# Shaping a minibinder for the UPF0250 protein NMC1112

The target is UPF0250 protein NMC1112 from Neisseria meningitidis serogroup C / serotype 2a.

Target sequence: MTEQKNKTSLIEFPCTFPLKVMGAVHPEFEQAVLDTVRLHAPDTQAHHITTRPSSKGNYTGATVQVKVENQEQLDNIYRALTSHKLVKVVL

Starting binder sequence: MKKLLKKLLEKLIEYHKEQVKEEGLSKRVKELIQQRISILKQMKKADDEEAMELTYEADKILVVIVENVGKNPEKYWSDMFDIAEDVLVEVESQ

All structures and changes in binding described here come from computational modelling, not from measurement.

## Trial 1: V89M

The V89M variant is predicted to bind about as strongly as the starting binder, which remains the working design. On binder helix 4, valine rests against target N58, while the longer methionine also reaches K56 in the same loop, apparently without net benefit.

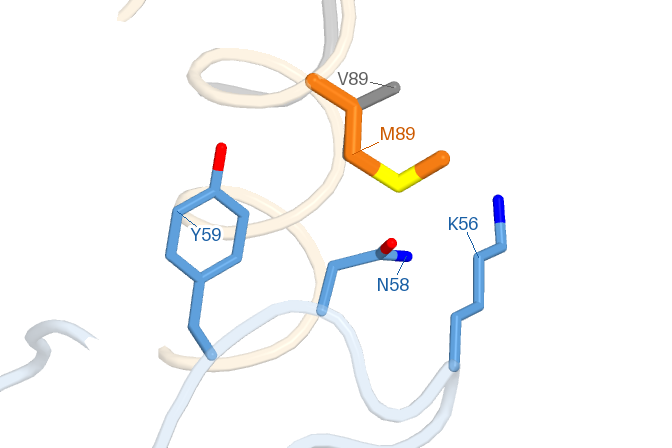
V89M, with the old side chain in gray, the new one in orange, and target K56, N58 and Y59 in blue. Here and below, any dashes link polar atoms that lie close in one sampled model; the text goes by what most predictions agree on, which may be fewer bonds.

## Trial 2: Y56F/I61Y/M80Q

With Y56F/I61Y/M80Q, the binder ranks slightly above the working design in predicted binding and replaces it. On helix 3, residue 56 loses its hydroxyl and shifts from target L74 to D75, Y78 and R79. Binder Y61 settles against target L10, which isoleucine only grazes, while residue 80 remains marginal. Better aromatic packing may explain the gain, but no mutation is tested alone.

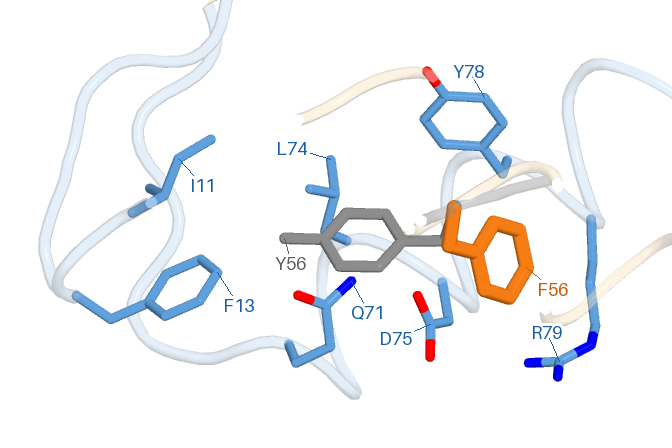
Y56F among target L74, D75, Y78 and R79.

## Trial 3: K27D/K60M/F81E

The modelled grip of the K27D/K60M/F81E variant neither tightens nor loosens, so it is set aside. Binder residue 27 makes no lasting target contact. Methionine at 60 gives up a hydrogen bond to target Q71 and meets L10. Glutamate at 81, on helix 4, trades packing against target K20, G61 and L91 for a salt bridge to R52. Gains and losses may cancel.

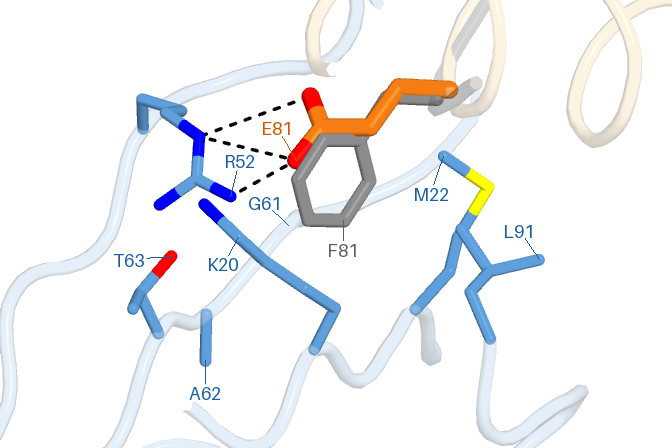
F81E beside target K20, M22, R52 and L91.

## Trial 4: K41E/N72D/F81Y

In the model, K41E/N72D/F81Y seems to bind about as strongly as the working design, which stays. Binder positions 41 and 72 do not engage the target. Tyrosine at 81 adds a hydrogen bond to the backbone of target A62 but leaves K20, plausibly an even exchange.

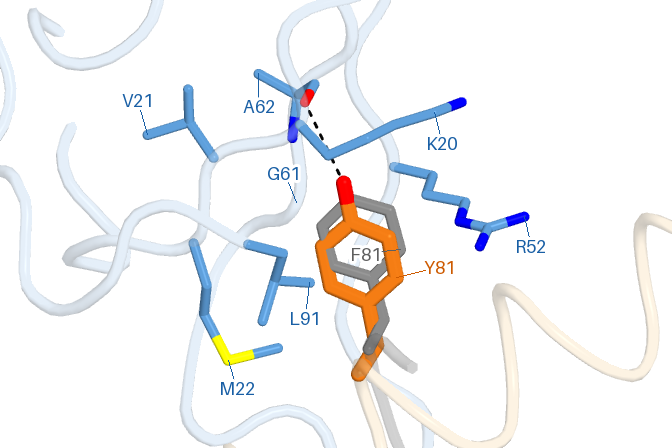
F81Y near target K20, M22, G61 and A62.

## Trial 5: D59T

With D59T, the binder is predicted to rank slightly higher and becomes the working design. Aspartate on helix 3 hydrogen-bonds to target Y78. Threonine still leans on that ring, but also touches target L91 and hydrogen-bonds to its backbone. A small, neutral side chain probably suits this largely nonpolar patch better than a charge.

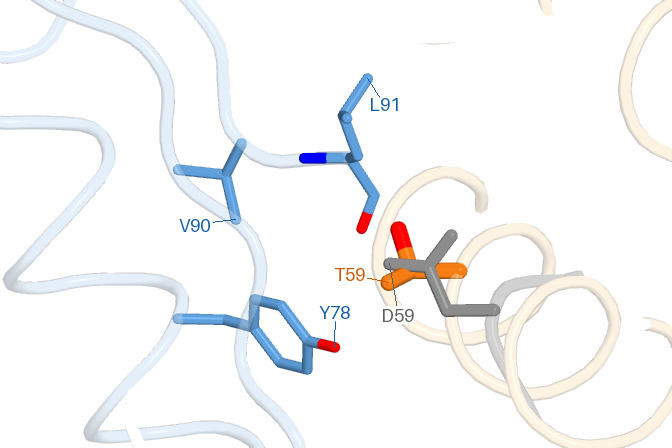
D59T with target Y78, V90 and L91.

## Trial 6: Y61W/D82H/L88V

The predicted grip of the Y61W/D82H/L88V variant loosens sharply, and it is dropped. Binder residues 61 and 82 keep their target partners, L10 and S55. Shortening leucine to valine on helix 4 preserves contact with target M22, Y59 and K88 but loses V89. That shorter reach may contribute, as may valine's weaker preference for helices.

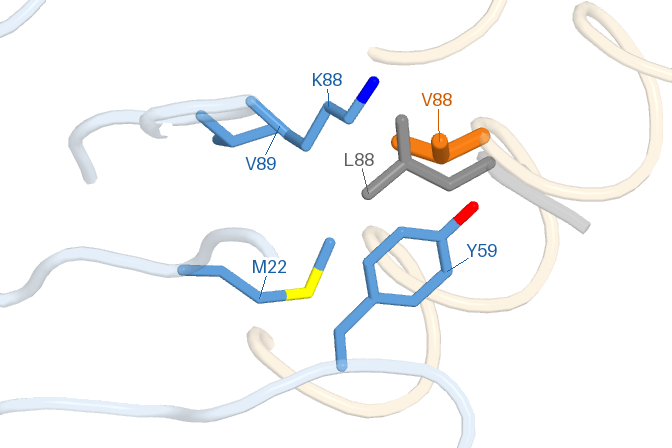
L88V facing target M22, Y59, K88 and V89.

## Trial 7: F56Y/T59M/D86E

The F56Y/T59M/D86E variant is expected to bind less strongly than the working design and is not kept. Tyrosine at 56 moves from target Y78 and R79 toward F13, Q71 and L74. Methionine cannot make threonine's hydrogen bond to target L91, and glutamate at 86 loses the salt bridge to target K56 despite retaining the charge. Any of these could matter.

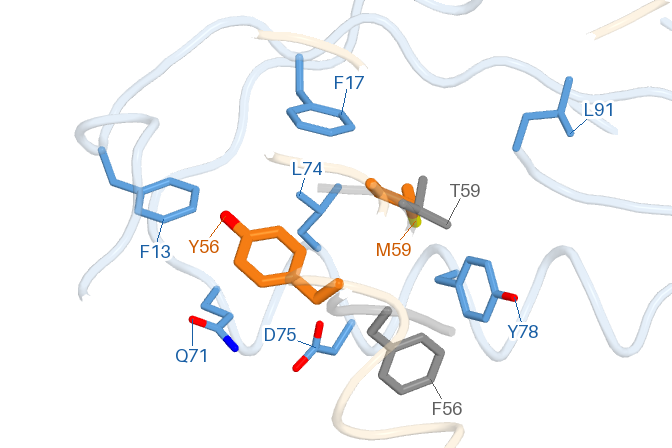
F56Y/T59M among target F13, F17, L74, Y78 and L91.

## Trial 8: F81E

With F81E alone, predicted binding ranks alongside the working design, which is unchanged. Glutamate keeps contact with target M22 and pairs with R52, while the ring's contacts with target K20, G61 and L91 disappear. The salt bridge appears to compensate for the lost packing.

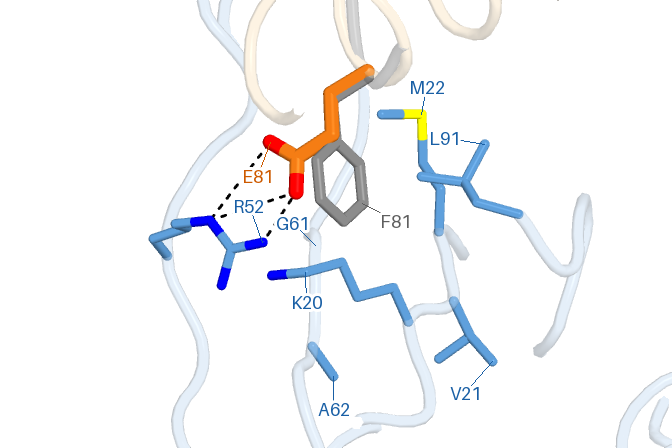
F81E with target K20, M22, R52, G61 and L91.

## Trial 9: L4F/K27D/K75R/S78D

The computed grip of the L4F/K27D/K75R/S78D variant loosens, so it is discarded. Phenylalanine on helix 1 reaches target V89, aspartate at 78 pairs with target R52, and binder residues 27 and 75 remain unengaged. These additions do not explain the decline. One possible cost is that binder L88 loses contact with target M22 and V89.

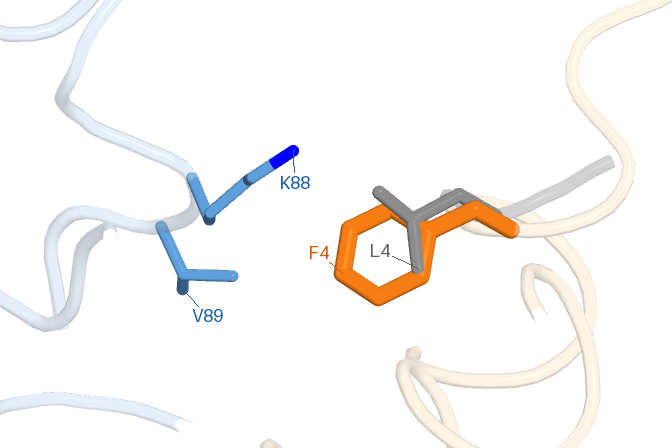
L4F beside target K88 and V89.

## Trial 10: F56Q

The F56Q variant seems, by prediction, to bind about as strongly as the working design, and phenylalanine stays. Glutamine still lies against target D75 and Y78, though no longer R79. An aromatic ring therefore appears dispensable here.

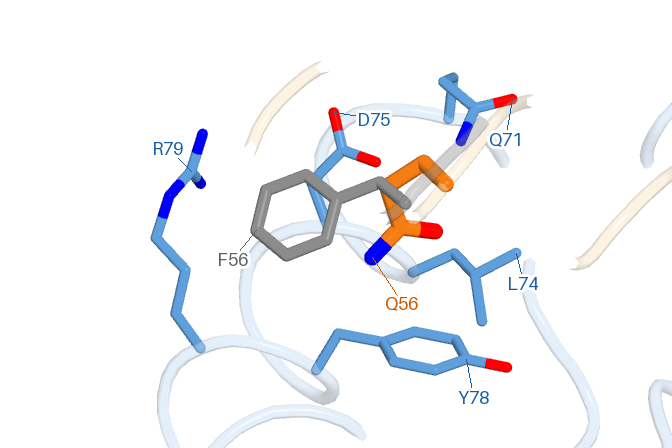
F56Q near target D75, Y78 and R79.

## Trial 11: L8I/L32M/E92F

With L8I/L32M/E92F, the binder ranks far below the working design in predicted affinity and is dropped. Binder positions 8 and 32 at most brush the target. On helix 4, phenylalanine at 92 still touches target Y59 but sacrifices glutamate's hydrogen bond to it and the salt bridge to target K88. These polar losses are the likeliest cause, although the other mutations could disturb the binder's fold.

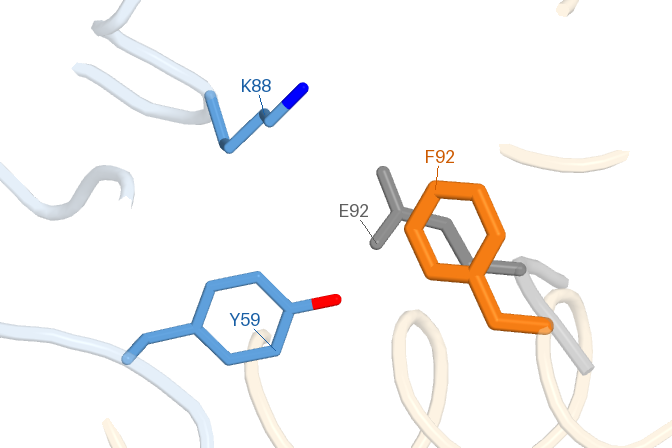
E92F facing target Y59 and K88.

## Trial 12: T59I/A84F/L88Y

The grip of the T59I/A84F/L88Y variant is predicted to loosen, and the working design stands. Isoleucine lacks threonine's hydrogen bond to target L91. Phenylalanine at 84 presses against target M22, V89 and L91, which alanine only skims. Tyrosine at 88 bonds to the backbone of target K88 but leaves M22 and V89. The new rings may crowd one another.

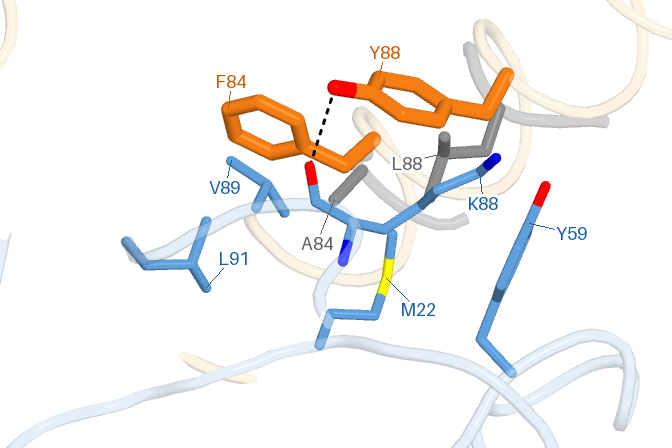
A84F/L88Y among target M22, Y59, K88, V89 and L91.

## Trial 13: T59F/V63I/F81Y/A84M

The T59F/V63I/F81Y/A84M variant is modelled to bind far less strongly than the working design and is set aside. Phenylalanine at 59 loses threonine's hydrogen bond and leaves target Y78 for F17, while binder residue 63 keeps its partners. Tyrosine at 81 bonds to the target backbone at V21 and A62, and methionine at 84 reaches target M22, V89 and L91. Every mutation adds bulk, so overfilling is plausible.

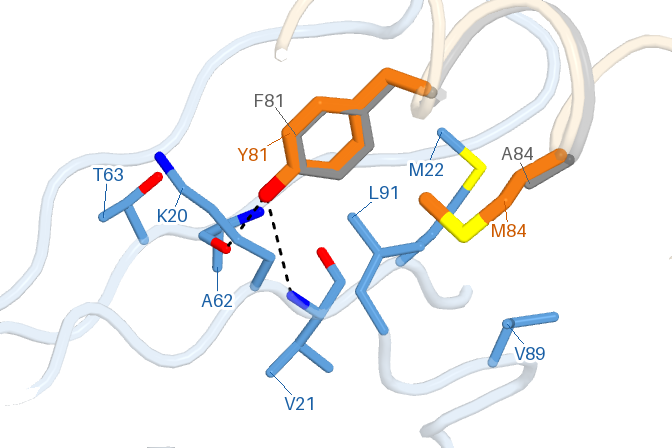
F81Y/A84M near target V21, M22, A62, V89 and L91.

## Trial 14: L4D/T59L/K60Y/E85Q

With L4D/T59L/K60Y/E85Q, predicted binding falls far below the working design, which is retained. Binder residue 4 loses a fleeting contact, residue 59 its hydrogen bond to target L91, and residue 60 its salt bridge to target D75. Glutamine at 85 keeps much of glutamate's hydrogen-bond network with the target's S54–N58 loop but loses N58. That loop may prefer a charged acceptor, though the effects cannot be separated.

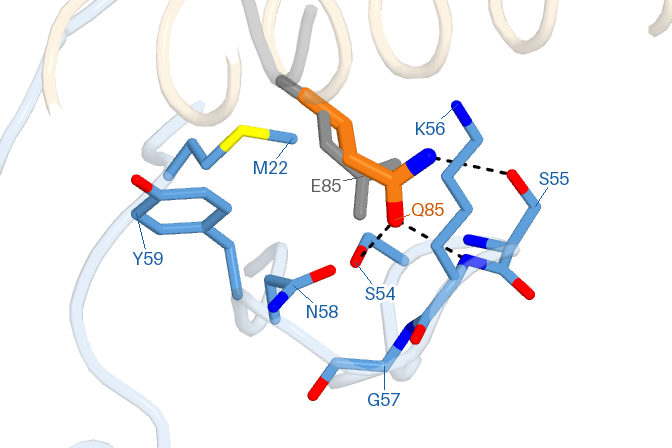
E85Q beside the target loop from S54 to Y59.

## Trial 15: L40Y/E53K/K60M/F81E

The predicted grip of the L40Y/E53K/K60M/F81E variant tightens, making it the working design. Reversing the charge at 53, on helix 3, switches its salt bridge from target R79 to D75, while binder E49 takes over R79. Residue 60, now methionine, releases target D75 and lies against nonpolar L10, I11 and F17. Glutamate at 81 again pairs with target R52.

F81E is neutral alone, as is its earlier combination with K27D/K60M, so the rearranged charge pairs on helix 3 may be what helps. L40Y makes no lasting target contact but could contribute indirectly.

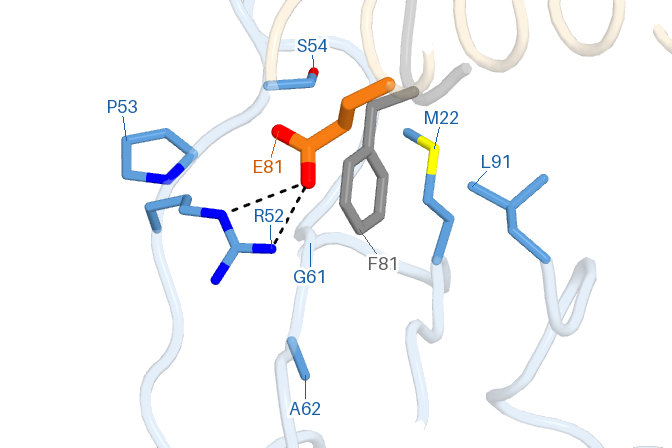
F81E near target M22, R52, G61 and L91.

## What the target wants from a binder

The best design overall carries L40Y/E53K/Y56F/D59T/K60M/I61Y/M80Q/F81E and is predicted, with a confidently modelled interface, to bind far better than the start.

Final sequence: MKKLLKKLLEKLIEYHKEQVKEEGLSKRVKELIQQRISIYKQMKKADDEEAMKLTFEATMYLVVIVENVGKNPEKYWSDQEDIAEDVLVEVESQ

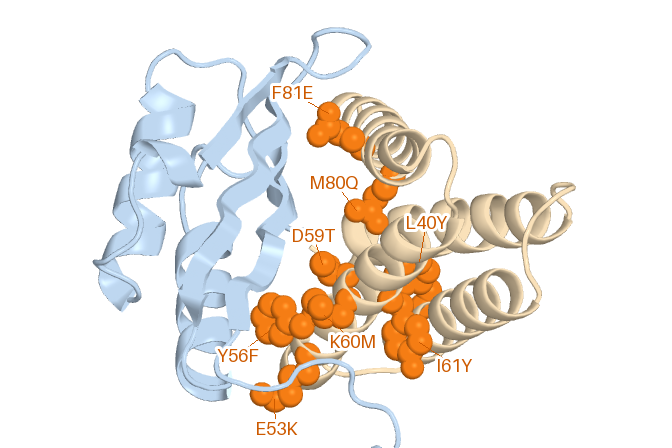
The final complex, with the target in pale blue, the binder in pale orange and side chains that differ from the start as orange spheres.

On binder helix 4, the predictions favor keeping the acidic residues: E85 in the target's S54–N58 loop, D86 opposite target K56, and E92 against target Y59 and K88. They also favor leucine at 88, beside target M22, and a small alanine at 84. Position 81 accepts either an aromatic ring or a glutamate that pairs with target R52.

On helix 3, they favor M60 and Y61 against the nonpolar stretch around target L10, with binder K53 and E49 complementing target D75 and R79. Position 56 accepts phenylalanine or glutamine. Position 59 fares best with small, neutral threonine, although its packing partner in the final design shifts to target F17.

The predictions argue against enlarging binder residues 59 and 84, replacing L88, or removing the charge at 85 or 92. Each warning rests on combined mutations, so the individual costs remain uncertain.